Mutating a minibinder against a probable Fe(2+)-trafficking protein

The target is a probable Fe(2+)-trafficking protein from the Terrabacteria group.

Target sequence: MSRTVHCVKLGKDLPGLEEPPFPGALGERIYENVSAEAYELWKPHLTTIINHYGLNPADPETRRMLRQEMEAFFFGQENLEADNLSPDTVQQ

Starting binder sequence: MSEYEREKEEVKKRLKEIEKRLEELKEKFEEEPDLSDEEIGKMLEELAKMNLFLRDVQQRFPELAEEAYKLQQKVLQFAVFELPDPQ

Predicted starting complex, target first:
């Protein structure tokens, strides 16, 4: 019934998402390589980052940095850089 | 009813209004994926205001914090990943 993917985050074969979580290349990459279980770990992680740093989800630089963070979270790429959290990117 | 409890009930009503509004924004984006950069930008600004309110609820109303947190997750996922850049 559900599809199986080799989940790169959890290192084993697990039930995948039924469809890409959002359009675009990152969404397709997650669909192909990330389990549903691992994807659910991202949601509270995202919210924690936003709340801890007071980030503005409408700010273009913040959105770019969060996409990089999602890539690092699942695929081991760079984390959110401290210099990218300047006052201009913080929602206040 | 105490002042805290009255304010909490007002906030519960606002949480339901925000959830309904989020679904309206999602439906509009699904029905009109060719929205202008200006309309996308307005959606993002509205979602950013929702985020700030939901964060405030989590800090001020412990009994509503989990509900506000879960709604915030939905708001953030839509704003950051599902909507395109308005540039």
């Amino acid at each position: 019934m559900s599809r199986t993917v080799h989940c790169v985050k959890l290192g084993k074969d697990l039930p995948g998402l039924e469809e890409p979580p959002f359009p675009g290349a990152l969404g397709e990459r997650i669909y192909e390589n990330v389990s549903a279980e691992a994807y659910e770990l991202w949601k509270p992680h995202l919210t924690t980052i936003i709340n801890h740093y007071g980030l503005n989800p409408a700010d273009p630089e913040t959105r770019r940095m969060l996409r990089q963070e999602m890539e690092a979270f699942f695929f081991g790429q760079e984390n959110l850089e401290a210099d990218n959290l300047s006052p201009d990117t913080v929602q206040q | 009813m105490s002042e805290y409890e009255r304010e909490k009930e007002e906030v519960k009503k606002r949480l339901k209004e925000i959830e309904k509004r989020l679904e309206e924004l999602k439906e509009k984006f699904e029905e009109e994926p060719d929205l202008s950069d200006e309309e996308i930008g307005k959606m993002l600004e509205e979602l950013a205001k929702m985020n700030l309110f939901l964060r405030d609820v989590q800090q001020r109303f412990p009994e509503l914090a989990e509900e506000a947190y879960k709604l915030q997750q939905k708001v953030l996922q839509f704003a950051v990943f599902e909507l395109p850049d308005p540039q």

All structures and binding changes described here are computed predictions, and none has been confirmed by measurement.

Trial 1. With isoleucine in place of the binder's Leu15, the predicted interaction with the target is essentially unaffected. This position lies in helix 1, and neither side chain makes lasting contact with the target. Exchanging similar hydrophobic residues away from the interface plausibly changes little, and the starting design remains the running best.

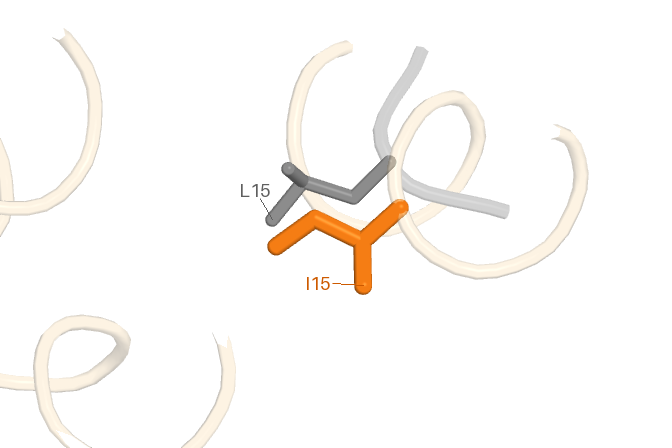
Isoleucine in place of Leu15, with no target residue near enough to draw; close-ups show the old side chain in gray, the new in orange and target residues in blue. Throughout, dashed lines are the polar contacts of just the one model drawn; the text counts only contacts that most of the models share.

Trial 2. Next to the running best, a variant with glutamate in place of Asn51, histidine in place of Gln73 and glutamine in place of Val80 is predicted to bind worse. In helix 2, Glu51 keeps its predecessor's contact with target Pro57. In helix 3, His73 and Gln80 add hydrogen bonds to the backbone of target Lys43 and Pro57, respectively. However, binder Arg55 leaves target Asn51 for the backbone of target Leu55, and binder Leu44 loses target Arg63. Burying polar glutamine beside target Leu66 may be costly, though the mutations cannot be judged separately.

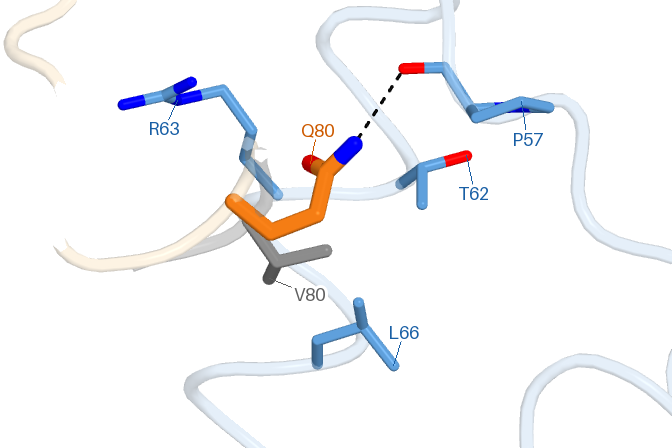
Glutamine in place of Val80, with target Pro57, Thr62, Arg63 and Leu66.

Trial 3. Given methionine in place of Glu45, valine in place of Gln77 and isoleucine in place of Glu82, the binder is predicted to underperform the running best by a wide margin. Positions 45 and 82 had only grazed the target. Val77, in helix 3, touches target Lys43 but cannot make glutamine's hydrogen bond to target Tyr39. Nearby, binder Phe81 loses target Trp42 and Arg67, and the backbone of binder Ala79 releases target Arg63. Together the mutations seem to unsettle the end of helix 3.

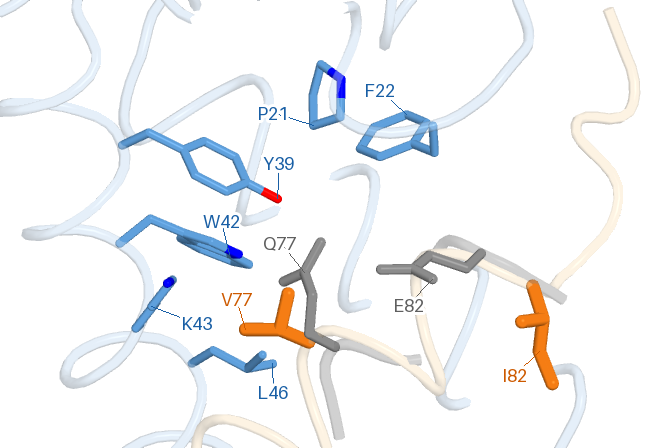
Valine in place of Gln77 and isoleucine in place of Glu82, with target Pro21, Phe22, Tyr39, Trp42, Lys43 and Leu46.

Trial 4. Aspartate in place of Glu45 leaves predicted affinity about where it was. Both acidic side chains only brush target Ala58 from helix 2, so shortening this one probably gives up little. The running best keeps its glutamate.

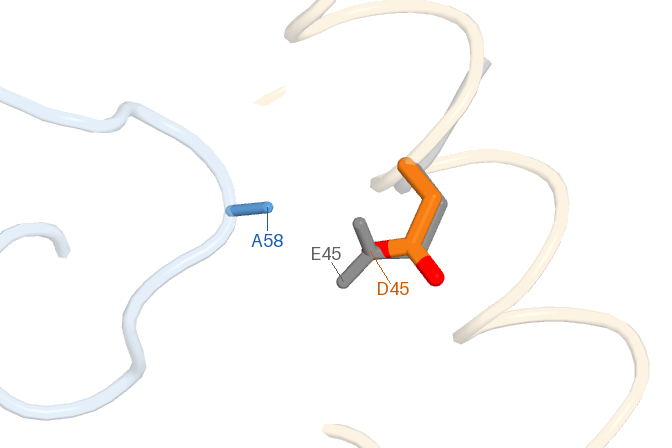
Aspartate in place of Glu45, with target Ala58.

Trial 5. With lysine in place of Arg55, predicted binding stays level. From helix 2, lysine lies against target Asn51 and donates a hydrogen bond to its backbone, just as arginine does. Either long, positively charged side chain appears able to fill this role, and Arg55 stays.

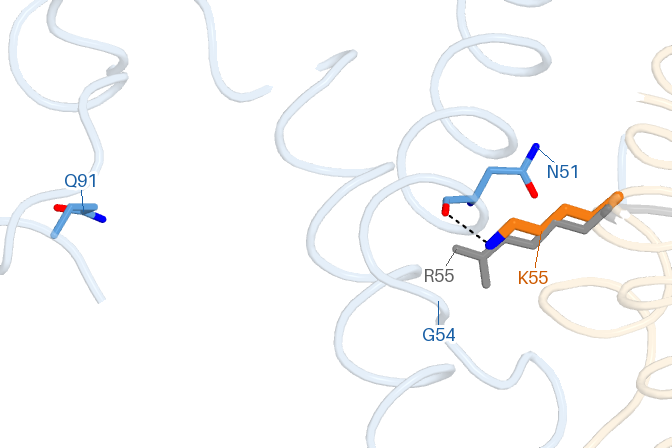
Lysine in place of Arg55, with target Asn51, Gly54 and Gln91.

Trial 6. When phenylalanine stands in place of Val80, the predicted interaction suffers. Valine sits against target Pro57 and Leu66 while its backbone hydrogen-bonds to target Arg67. The ring reaches further, adding target Leu46, Ile50, Thr62 and Arg63, but the backbone bond disappears. The likely reading is that this hydrophobic pocket takes the extra bulk only by shifting the binder, so more contact need not mean a better fit.

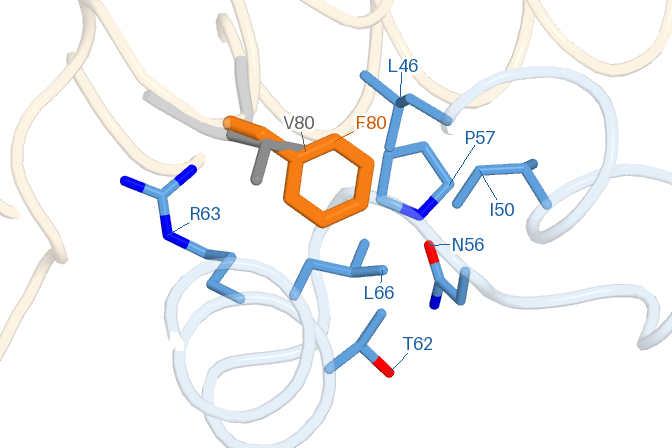
Phenylalanine in place of Val80, with target Leu46, Ile50, Pro57, Thr62, Arg63 and Leu66.

Trial 7. Next to the running best, a variant with alanine in place of Val11, lysine in place of Glu66 and glutamate in place of Lys74 is predicted to bind better. Positions 11 and 66 stay clear of the target. At position 74 in helix 3, a lysine with no partner gives way to a glutamate that forms a salt bridge with target Lys43. Binder Tyr69 also gains a hydrogen bond to the backbone of target Pro44. Charge pairing is an appealing explanation, but it is not tested alone. All three mutations are carried forward.

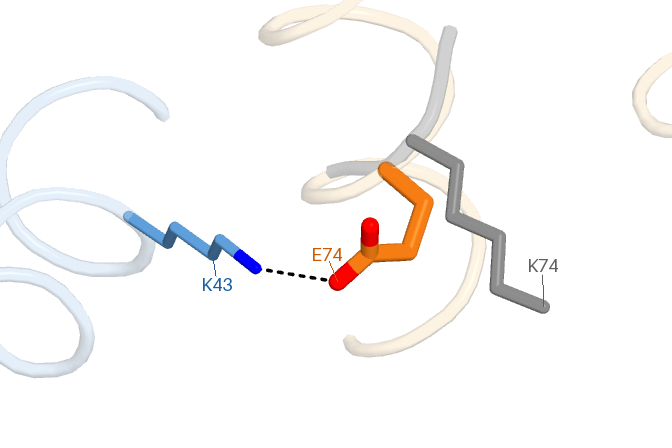
Glutamate in place of Lys74, with target Lys43.

Trial 8. With leucine in place of Val80, the binder is expected to underperform the running best. Leucine adds contact with target Leu46 and Arg63, but the backbone hydrogen bond to target Arg67 goes, and binder Leu76 loses touch with Leu46. Even one additional carbon seems to disturb the seating of helix 3.

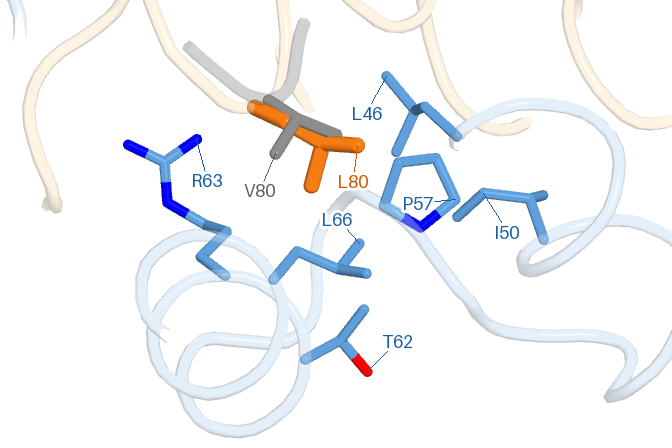
Leucine in place of Val80, with target Leu46, Ile50, Pro57, Thr62, Arg63 and Leu66.

Trial 9. Alanine in place of Arg55, together with asparagine in place of Asp85, worsens predicted affinity. Alanine hardly reaches target Asn51 and loses the hydrogen bond to its backbone. In the loop after helix 3, neutral Asn85 offers target Arg63 a hydrogen bond where aspartate made a salt bridge. Either loss, or both, could be responsible.

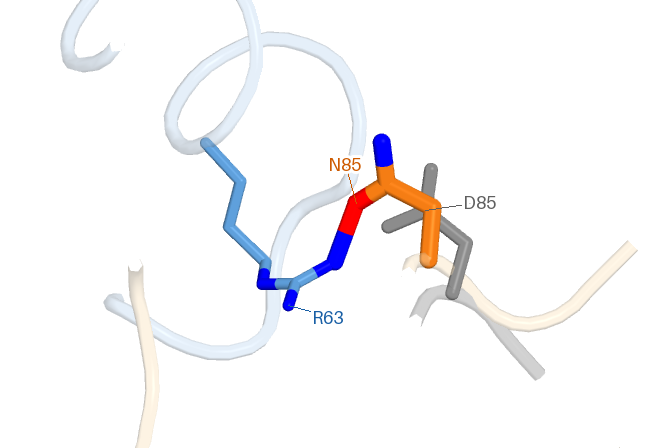
Asparagine in place of Asp85, with target Arg63.

Trial 10. With glutamate in place of Asp85, predicted binding falls. The salt bridge to target Arg63 survives, and the longer side chain also rests against that arginine and target Pro60. These contacts do not explain the decline, but preserving the charge is evidently no guarantee.

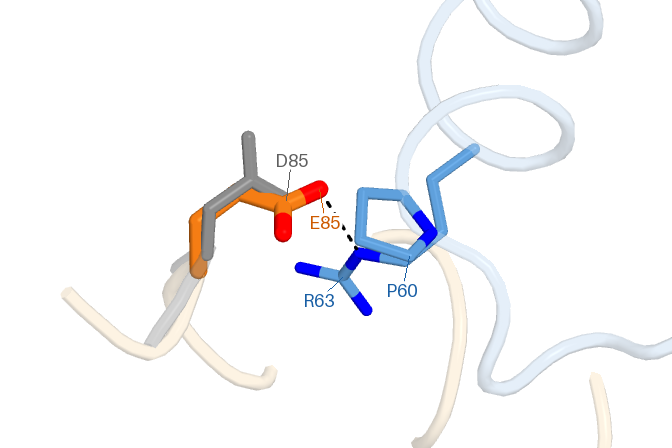
Glutamate in place of Asp85, with target Pro60 and Arg63.

Trial 11. With proline in place of Leu44, lysine in place of Gln73 and glutamine in place of Glu74, the predicted interaction suffers badly. The proline keeps target Ala58 but loses target Arg63, and it may distort helix 2 because it lacks a backbone amide hydrogen. Lys73 leaves target Lys43 and Pro44 for Thr47, while Gln74 gives up the salt bridge to Lys43. Binder Asn51, Tyr69 and Leu76 lose interactions too. Helix strain and a more positive surface facing Lys43 are both plausible causes.

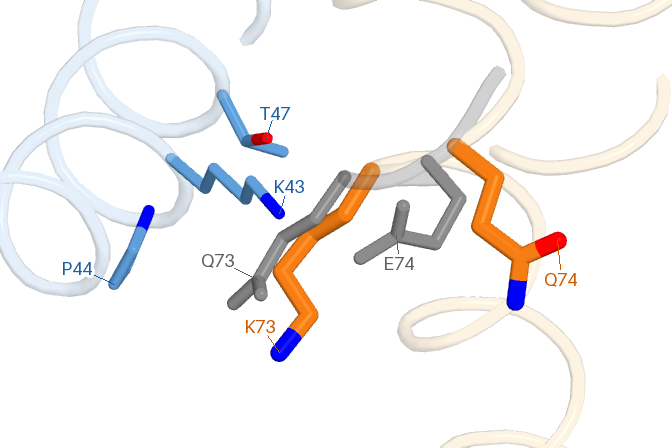
Lysine in place of Gln73 and glutamine in place of Glu74, with target Lys43, Pro44 and Thr47.

Trial 12. Compared with the running best, the variant with phenylalanine in place of Tyr69 is predicted to bind better. This helix 3 ring still lies against target Pro44 and Thr47, but without its hydroxyl it makes no hydrogen bond to the Pro44 backbone. The site seems to favor a nonpolar ring, perhaps because that bond did not repay the cost of stripping water from the hydroxyl. Phe69 joins the running best.

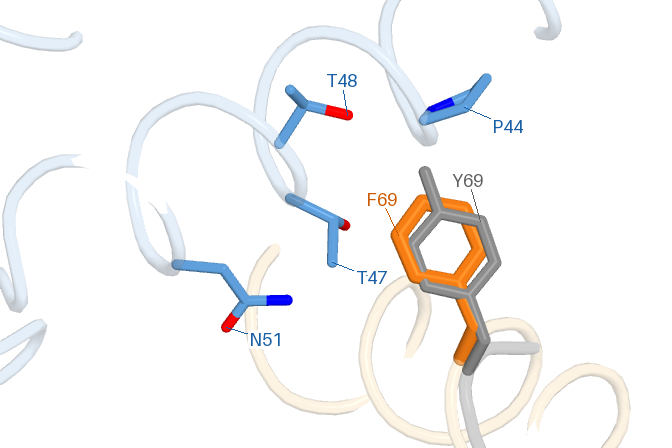
Phenylalanine in place of Tyr69, with target Pro44, Thr47, Thr48 and Asn51.

Trial 13. Given tyrosine in place of Phe69 and tryptophan in place of Val80, the binder is predicted to fall far short of the running best. Tyr69 keeps the contacts with target Pro44 and Thr47 but undoes the previous gain. Trp80 spreads from target Leu46 and Ile50 across the loop at Leu55, Asn56 and Pro57, hydrogen-bonding to the Pro57 backbone. Crowding probably adds to the loss, as it would fit the other large residues tried here.

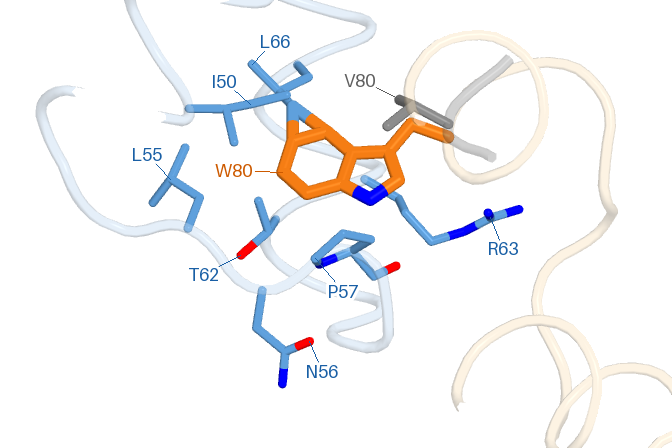
Tryptophan in place of Val80, with target Ile50, Leu55, Asn56, Pro57, Thr62, Arg63 and Leu66.

Trial 14. With leucine in place of Arg55, alanine in place of Phe81 and leucine in place of Asp85, predicted affinity is maintained. The leucine at 55 still touches target Asn51, without a hydrogen bond. Ala81 keeps target Phe22 but gives up the ring's contacts with Trp42, Leu66 and Met70. Leu85 trades the salt bridge for contact along target Arg63, Arg64 and Arg67, and the binder's backbone at 81 and 83 hydrogen-bonds to Arg67. These gains may offset the losses, so the result does not show that Phe81 is dispensable on its own. None of the mutations is kept.

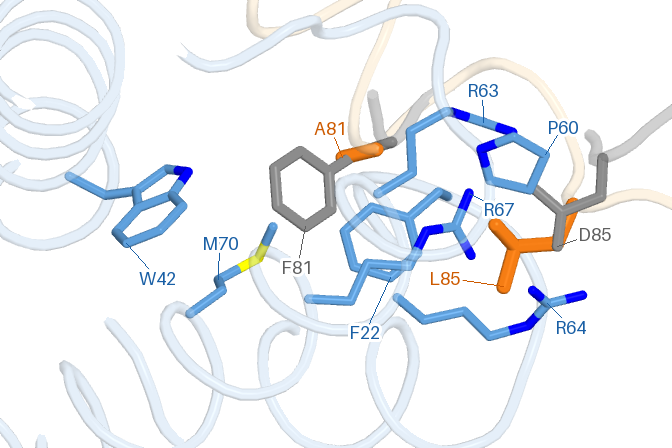
Alanine in place of Phe81 and leucine in place of Asp85, with target Phe22, Trp42, Arg63, Arg64, Arg67 and Met70.

Trial 15. With methionine in place of Leu76, predicted binding falls sharply. Leucine, in helix 3, fits against target Thr47, Ile50 and Pro57, whereas methionine keeps Ile50 and Pro57 but loses Thr47. Both are hydrophobic, so shape is the likelier issue: a flexible, unbranched chain may fill this spot less snugly.

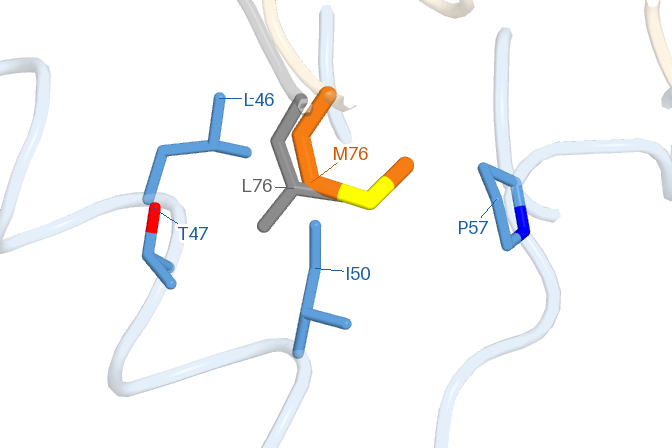
Methionine in place of Leu76, with target Leu46, Thr47, Ile50 and Pro57.

Trial 16. When tyrosine stands in place of Gln73, the predicted interaction is little affected. The ring keeps target Lys43 and exchanges Pro44 for Leu46. Binder Gln77 gains a hydrogen bond to the backbone of target Pro21, while binder Glu74 loses its salt bridge to Lys43. The changes may cancel, or the bridge may matter less than it first appeared. Gln73 stays.

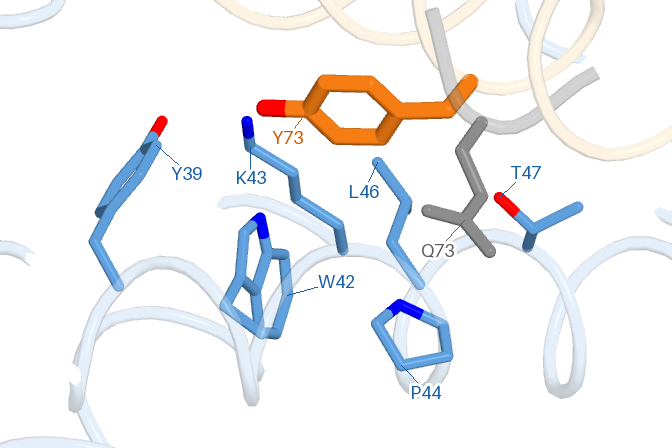
Tyrosine in place of Gln73, with target Tyr39, Trp42, Lys43, Pro44, Leu46 and Thr47.

Trial 17. Next to the running best, a variant with leucine in place of Phe29 and glycine in place of Leu47 is predicted to bind better. These binder positions, in helices 1 and 2, do not engage the target before or after. The backbone of binder Val80 gains a hydrogen bond to target Arg63. Smaller side chains may let the helices settle differently, though the contacts do not establish a cause. Both mutations are carried forward.

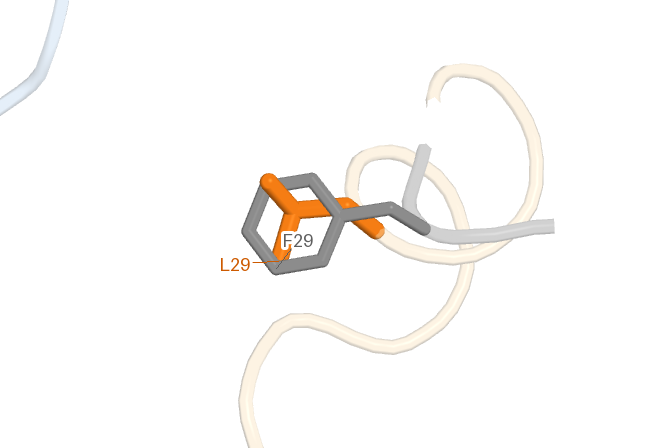
Leucine in place of Phe29, with no target residue near enough to draw.

Trial 18. With arginine in place of Ala48 and histidine in place of Phe69, the binder is expected to underperform the running best. In helix 2, Arg48 touches target Asn56 instead of Pro57, and binder Asn51 loses Pro57 as well. His69 keeps target Thr47 but loses Pro44. Binder Leu76 and Gln77 find new contacts, apparently without making up the difference. Both mutations put polar groups where nonpolar ones met a target proline, and either could be at fault.

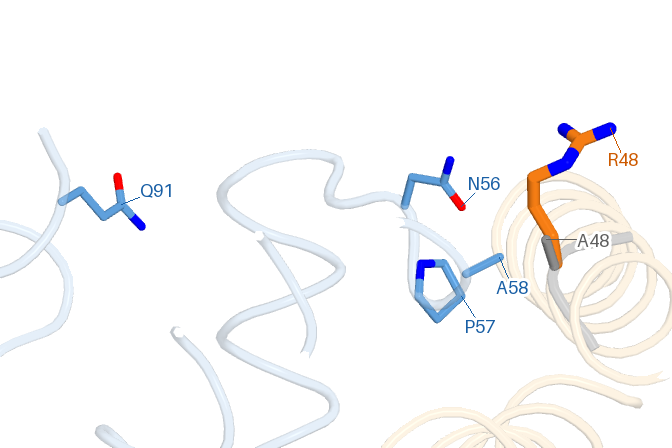
Arginine in place of Ala48, with target Asn56, Pro57, Ala58 and Gln91.

The best design overall comes from trial 17 and carries Ala11, Leu29, Gly47, Lys66, Phe69 and Glu74. It is predicted to bind far better than the starting design, and its interface is modelled with confidence.

Final binder sequence: MSEYEREKEEAKKRLKEIEKRLEELKEKLEEEPDLSDEEIGKMLEEGAKMNLFLRDVQQRFPELAKEAFKLQQEVLQFAVFELPDPQ

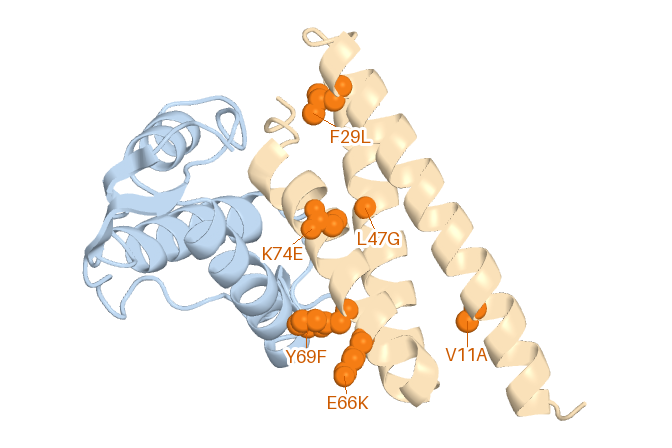
The whole final complex, with the target in pale blue, the binder in pale orange and side chains that differ from the start as orange spheres.

For this target, the predictions favor closely fitted nonpolar side chains along binder helix 3: phenylalanine at 69 against target Pro44 and Thr47, leucine at 76 against target Thr47, Ile50 and Pro57, and compact valine at 80 between target Pro57, Arg63 and Leu66. Binder Phe81 covers the patch around target Phe22, Trp42 and Met70, although a variant lacking it holds level alongside other mutations. From helix 2, binder Leu44, Ala48 and Asn51 cover target Pro57, Ala58 and Arg63.

Around this core, the favored design places Glu74 by target Lys43 and Asp85 by target Arg63 and Arg67, with Arg63 also bonding to the binder's backbone. Binder Gln72 and Gln77 hydrogen-bond to target Asn51 and Tyr39. There is some latitude for aspartate at binder position 45, lysine at 55 and tyrosine at 73.

The predictions argue against larger residues at 80, methionine at 76, more polar rings at 69 and glutamate at 85. Proline at 44, arginine at 48 and valine at 77 are suspect, though each was tried only in combination. Throughout, a close fit appears to count for more than added contacts or hydrogen bonds.